Interviewer: The target is gas vesicle protein GvpU from Salimicrobium.

Target sequence: MDDILETYVKTANHHDFSIDLTLQMKGALVTGTLTSAYDYLSSTSHLFENGDDVSQEISEKFEEAAEGTKNQEHDHYSFIHLKDAKIYVADSATPEEGGVYWRGRLDQVDAYFLGKIEVED

Starting minibinder: HDDDDDDDDDRRDRRRLLRFIEVEIEALFERIERLERRGSRRGYFEALMAALEILDLIKDARDEYDLREHDRSFDRLKARALAAMRRAARRLMQ

Predicted starting complex, target first:
Amino acid sequence: MDDILETYVKTANHHDFSIDLTLQMKGALVTGTLTSAYDYLSSTSHLFENGDDVSQEISEKFEEAAEGTKNQEHDHYSFIHLKDAKIYVADSATPEEGGVYWRGRLDQVDAYFLGKIEVED
Amino acid sequence: HDDDDDDDDDRRDRRRLLRFIEVEIEALFERIERLERRGSRRGYFEALMAALEILDLIKDARDEYDLREHDRSFDRLKARALAAMRRAARRLMQ
């Protein structure tokens, strides 16, 4: 029987599916919105695009990698990608404000549930 | 009589393909409704997989068969299948 989480990851990569998740990883909770490898790599590319020559070269490499994910559509997925993510270690969230794009190895997820955990004041 | 025959054949073939795809998609949506009515975890998982199959059919049609003249219809079917996926996901986690 296919893993439900693997089904979410496949659908996010292929079909613009998103859903809020909280993942239990080794020593941390990672909470955010499921997204595609394309969205992760493209958004990372944009972080570097207005910098110096080295940063622009990095941006181009990330964009090339993002385009490459469009050709990779099979059942084996090594990574899970989140946007607006926070990482909780003990009582501390990283980042404290907002969220980041994050990726982790799918085989390192110990447990998960739907929904985000958010720390509000 | 003239040089319009190729265009008519191509348009007729695309209409047949579209009808086949639509019939298959509607059958899958009907299956999802039946699975949701059962209300079991297995039923919701099977509904999730059926919604994914619909999404795969739409993507294949757009990528393989050049049915771009029907993009708005496919967008609506895709949105409906994504909504079905989200419903099944919520039920599986409750």

Every structure and effect here comes from computational prediction, not measurement.

The first candidate carries L48->D, K78->Q and L92->M. Binder L48 rests against target T7 and Y8, K78 forms a salt bridge with target D16, and L92 meets target I4. Should it keep, gain or lose binding?

Designer: It is predicted to lose binding, and has no reliable pose. A charge in a packed site and the loss of the salt bridge may both contribute. The starting design remains the parent.

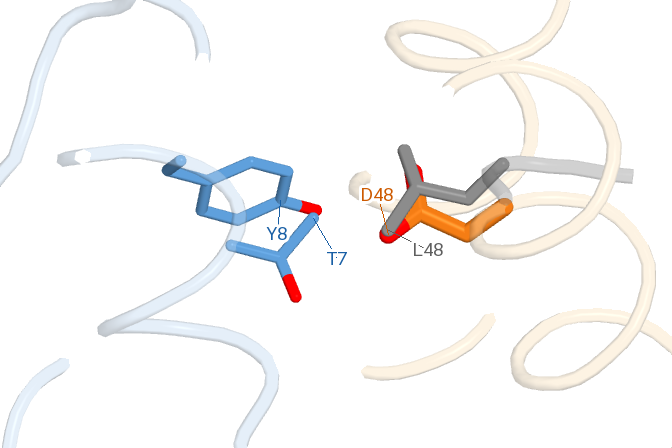
L48->D near target T7 and Y8, with the old side chain gray, the new orange and target residues blue. Each close-up shows one of several predicted models, with close polar atoms joined by dashes; the text follows the consensus of the predictions, so the two can differ.

Interviewer: In G43->A with L52->K, the glycine has no regular partner, while the leucine lies against target K10 and T11. Does this candidate lose affinity?

Designer: Yes, predicted affinity falls, and the placement is uncertain. Lysine may be repelled by target K10, though its effect isn't isolated. Neither mutation is kept.

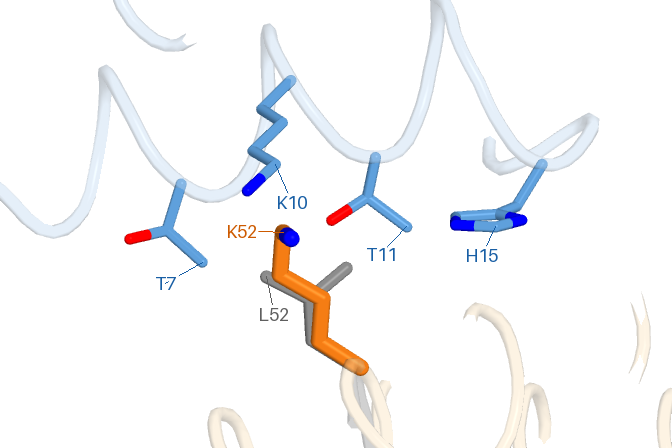
L52->K on the parent's pose, with target T7, K10, T11 and H15.

Interviewer: Binder R42 makes no consistent contact, and L55 leans on target H15. Do R42->Y and L55->R strengthen binding?

Designer: No, modelled binding gets weaker, so the parent stays. No dependable complex emerges, but charged arginine may cover the histidine ring less well than leucine.

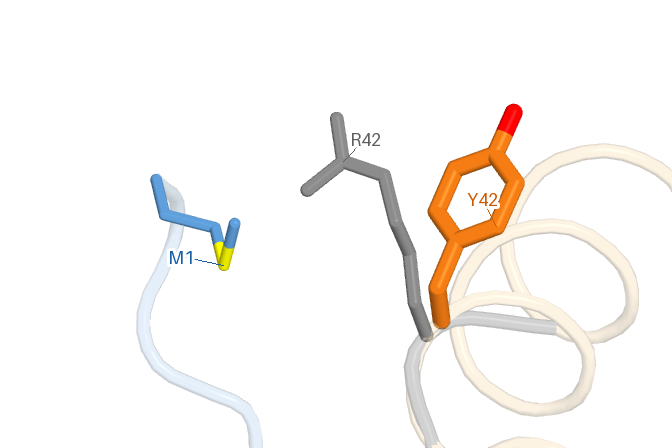
R42->Y on the parent's pose, near target M1.

Interviewer: L55->M alters that same contact with target H15, and M93->L replaces a methionine touching target Y112, F113 and L114. Tell me if they compromise binding.

Designer: Yes, predicted binding is compromised, and both are dropped. The side chains remain hydrophobic, so shape may matter, but there is no trustworthy pose to check.

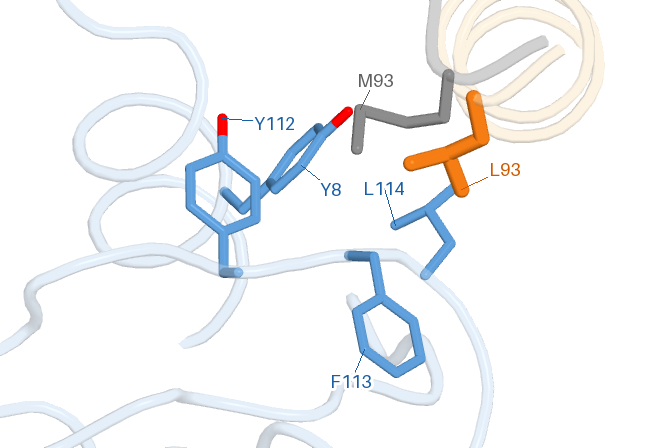
M93->L on the parent's pose, with target Y8, Y112, F113 and L114.

Interviewer: Binder M85 sits against target T11 and F17, while R86 grazes target F17 and S18. What is expected of M85->Y with R86->F?

Designer: Binding is expected to be impaired relative to the parent, which stays. The pose is unresolved; perhaps tyrosine's hydroxyl or the neighbouring ring fits poorly.

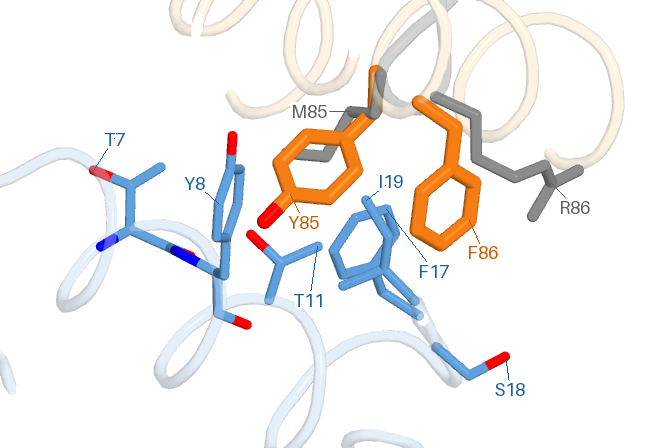
M85->Y and R86->F on the parent's pose, with target T11, F17 and S18.

Interviewer: M85->F replaces that methionine against target T11 and F17, and R90->Y an arginine brushing target L114. Do they weaken the interaction?

Designer: No, the predicted interaction tightens greatly, making this the parent. Binder F85 reaches target T7 and Y8 as well as T11 and F17, and Y90 covers target I19 and L114, although M93 loses target F113. The rings probably bury more nonpolar surface, but neither can be credited alone.

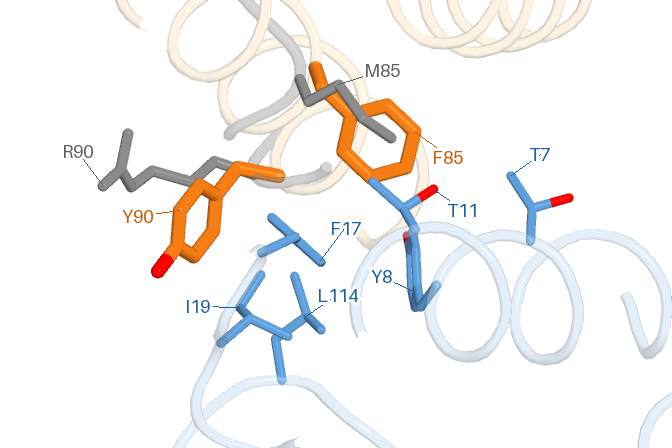
M85->F and R90->Y with target T7, Y8, T11, F17, I19 and L114.

Interviewer: Binder H1 has no stable contact, and M93 now touches target Y112 and L114. Does H1->N with M93->Q lose affinity?

Designer: No, it gains predicted affinity, and both mutations carry forward. Binder N1 stays unengaged, while Q93 lies against target F113 and L114 and hydrogen-bonds to the latter's backbone. That suggests glutamine helps by combining reach with a polar tip.

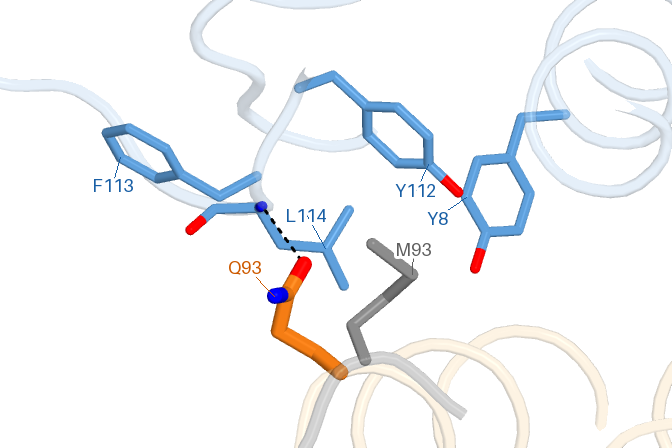
M93->Q with target Y8, Y112, F113 and L114.

Interviewer: D2->N and E64->K replace residues without lasting target contacts. Do they strengthen binding?

Designer: No, computed binding stays about the same, probably because the replacements don't engage the target either. The parent is unchanged.

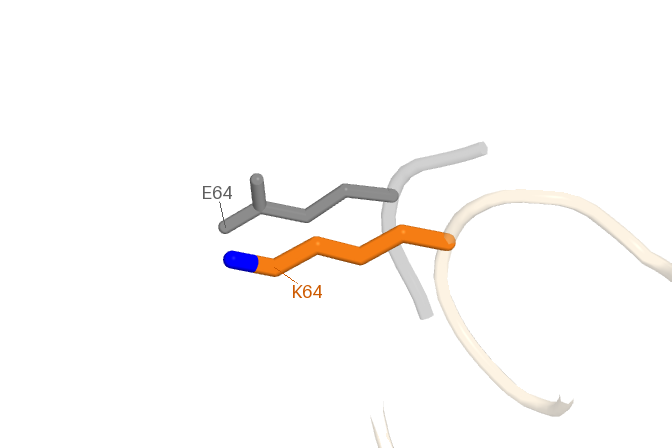
E64->K, with no target residue close enough to draw.

Interviewer: Binder F85 contacts target T7, Y8, T11 and F17. Binder R86 now rests on target F17 and hydrogen-bonds to the backbone of target S18. Tell me if F85->H with R86->E compromises binding.

Designer: Yes, predicted binding is severely compromised, with no credible pose, so both are discarded. Histidine may be too polar here, and glutamate cannot donate hydrogen bonds as arginine does.

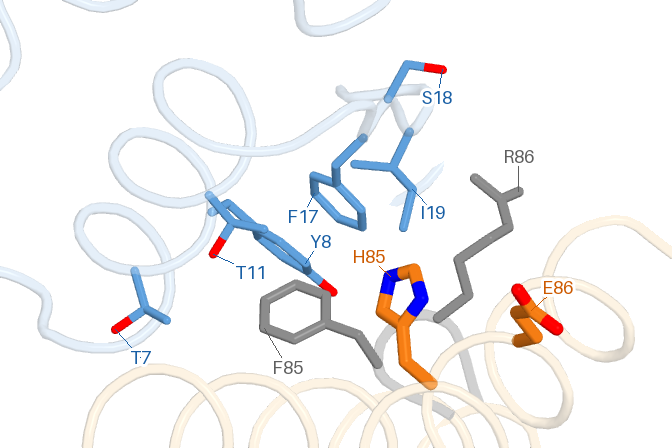
F85->H and R86->E with target Y8, T11, F17 and S18.

Interviewer: L52->Q changes the leucine against target K10 and T11, and F85->W the ring among target T7, Y8, T11 and F17. How should this compare with the parent?

Designer: Binding is expected to be greatly impaired, and the parent stands. With the placement unsettled, I can only infer that tryptophan crowds the site or glutamine gives up hydrophobic packing.

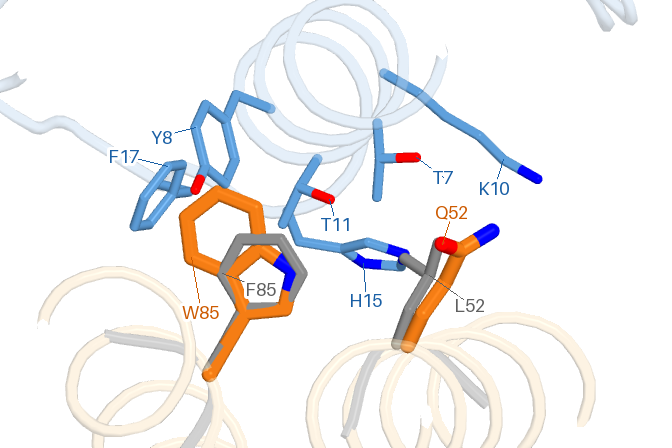
F85->W and L52->Q on the parent's pose, with target Y8, K10, T11 and F17.

Interviewer: Binder R86 engages target F17 and S18, and A89 sits against target Y8. Do R86->L and A89->S weaken the interaction?

Designer: Yes, the modelled interaction weakens sharply, leaving no convincing complex, and neither is kept. Leucine's side chain cannot make the hydrogen bond, and serine may suit the aromatic ring less than alanine.

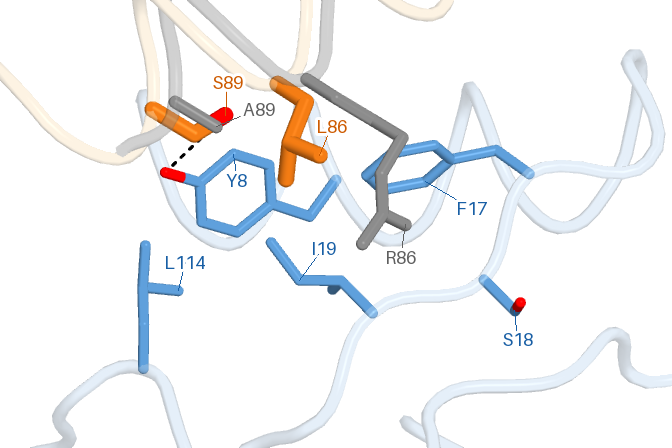
A89->S and R86->L with target Y8, F17 and S18.

Interviewer: Take M49->L, K59->A and F85->Y. The methionine skims target T7, the lysine lies along target H15, and the phenylalanine spans target T7, Y8, T11 and F17. Is binding kept, gained or lost?

Designer: A large loss is predicted, with no settled pose, so the parent stays. Burying tyrosine's hydroxyl could be costly, as could uncovering target H15.

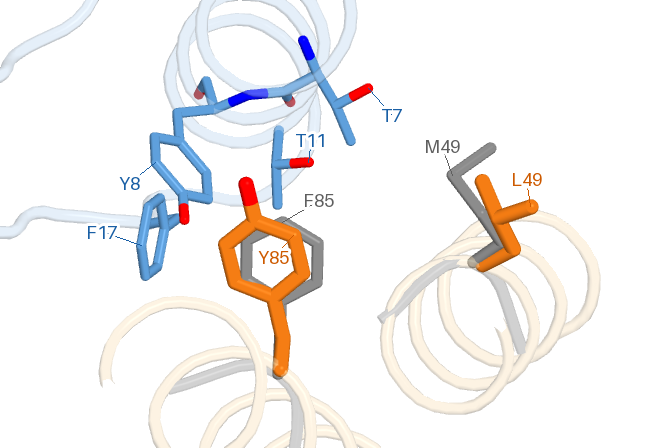
F85->Y and M49->L on the parent's pose, with target T7, Y8, T11 and F17.

Interviewer: Binder L55 covers target H15, and K78 pairs with target D16. Does L55->S with K78->N lose affinity?

Designer: Yes, predicted affinity drops steeply, and both are rejected. The pose is unreliable, but serine is probably too small to cover the histidine, and neutral asparagine cannot form a salt bridge.

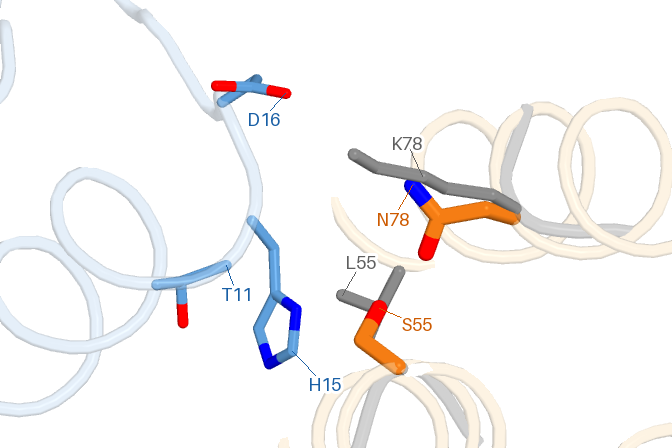
L55->S and K78->N on the parent's pose, with target T11, H15 and D16.

Interviewer: Now L55->S, at target H15, comes with F85->I, replacing the ring against target T7, Y8, T11 and F17. Does that strengthen binding?

Designer: No, computed binding gets much weaker, with no clear placement, and the parent remains. Both side chains shrink, which may leave gaps along the target's helix.

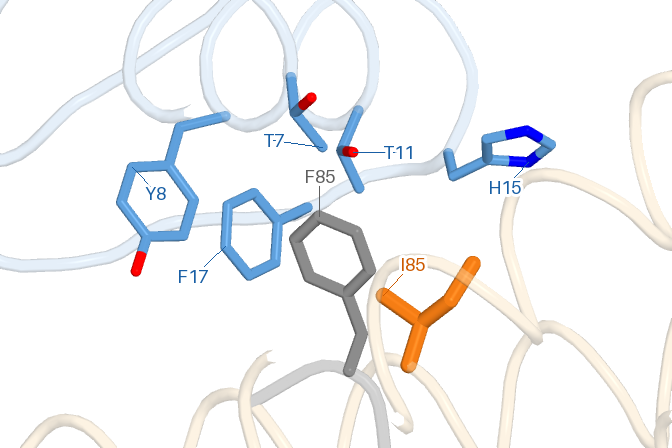
F85->I with target T7, Y8, T11, H15 and F17.

Interviewer: In D3->A, F45->I and L92->I, the aspartate has no regular contact, the phenylalanine rests on target I4, and the leucine only grazes it. Tell me if these compromise binding.

Designer: They don't; they strengthen predicted binding, and this becomes the parent. Binder I45 still rests on target I4, I92 grazes it and A3 stays unengaged, so the contacts don't explain the gain.

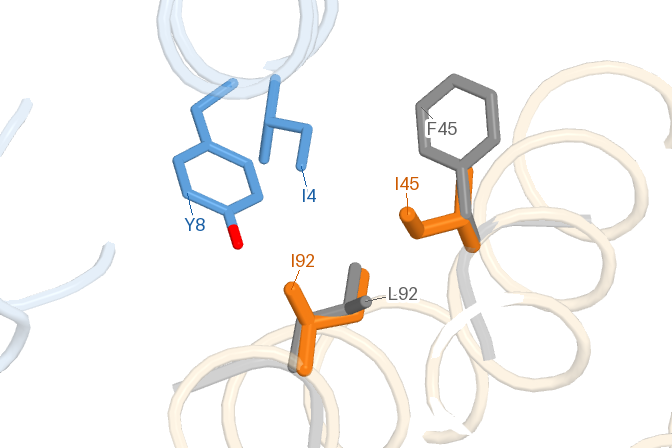
F45->I and L92->I with target I4 and Y8.

Interviewer: Binder L48 meets target Y8, L82 meets target F17, and F85 touches both, plus target T7 and T11. What is expected of L48->P, L82->I and F85->Y?

Designer: Predicted binding is heavily impaired relative to the parent, so none is kept. No firm pose emerges. Proline may disrupt the binder's second helix, and tyrosine again brings a hydroxyl into a packed site.

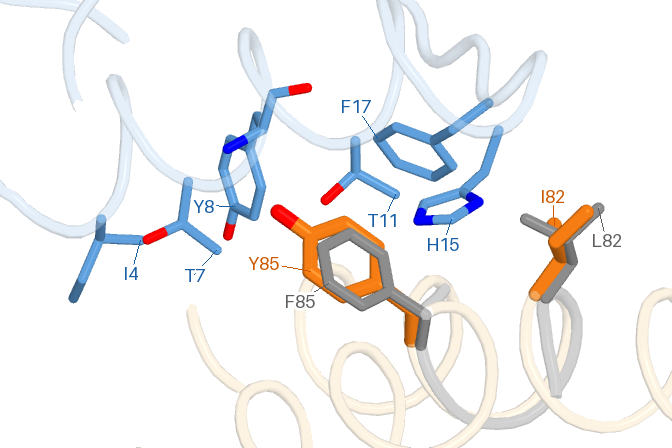
F85->Y and L82->I on the parent's pose, with target T7, Y8, T11 and F17.

Interviewer: L48->I changes the leucine on target Y8, and K78->Y the lysine paired with target D16. Do they weaken the interaction?

Designer: Yes, the predicted interaction weakens greatly, and the parent stays. Binder Y78 lies against target H15 and D16, hydrogen-bonding to the histidine and the aspartate's backbone, and L82 also reaches target D16. However, I48 only brushes target T7 and Y8, and R86 loses target F17. The new contacts apparently cannot repay the lost salt bridge and looser packing.

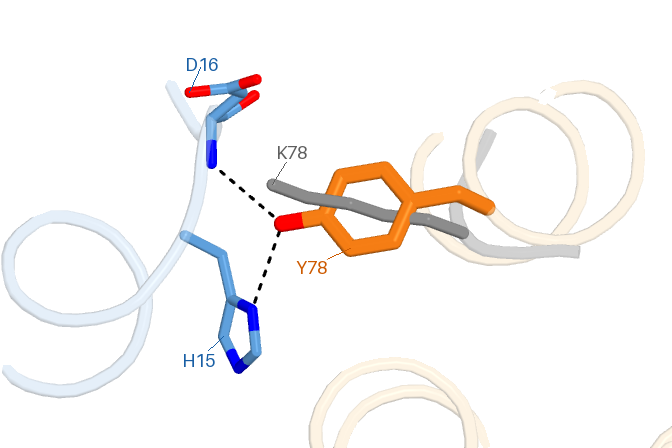
K78->Y with target H15 and D16.

Interviewer: Which design is best overall?

Designer: The one carrying H1->N, D3->A, F45->I, M85->F, R90->Y, L92->I and M93->Q. It is predicted to bind far better than the start, with a confidently modelled interface.

Final sequence: NDADDDDDDDRRDRRRLLRFIEVEIEALFERIERLERRGSRRGYIEALMAALEILDLIKDARDEYDLREHDRSFDRLKARALAAFRRAAYRIQQ

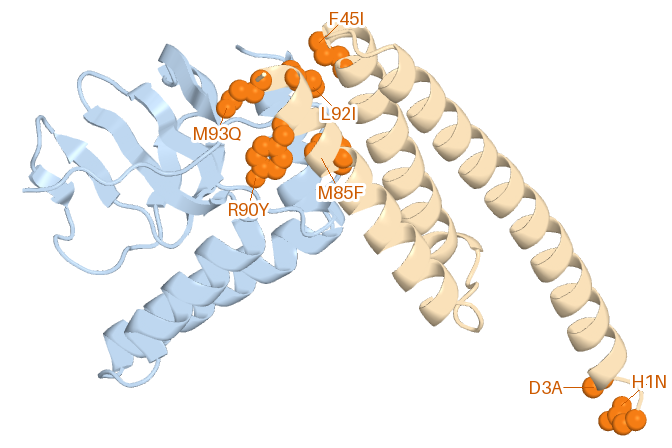
The final complex, with the target pale blue, the binder pale orange and side chains that differ from the start as orange spheres.

Interviewer: What does this target want from a binder?

Designer: The predictions favor a hydrophobic centre, with binder F85 against target T7, Y8, T11 and F17. Around it, binder I45 covers target I4, L48 and small A89 meet target Y8, L52 meets target T11, L82 meets target F17, and aromatic Y90 reaches target I19 and L114.

At the edges they favor matched polar groups. Binder K78 pairs with target D16, and binder D56 hydrogen-bonds to target H15, which binder L55 and K59 flank. The long side chains of binder R86 and Q93 hydrogen-bond to the target backbone at S18 and L114, respectively.

Because the mutations come in groups, individual warnings are tentative. Still, the predictions argue against tyrosine, histidine, tryptophan or isoleucine at binder position 85, polar replacements for the leucines at 48, 52 and 55, proline within a contacting helix, and giving up K78 or R86.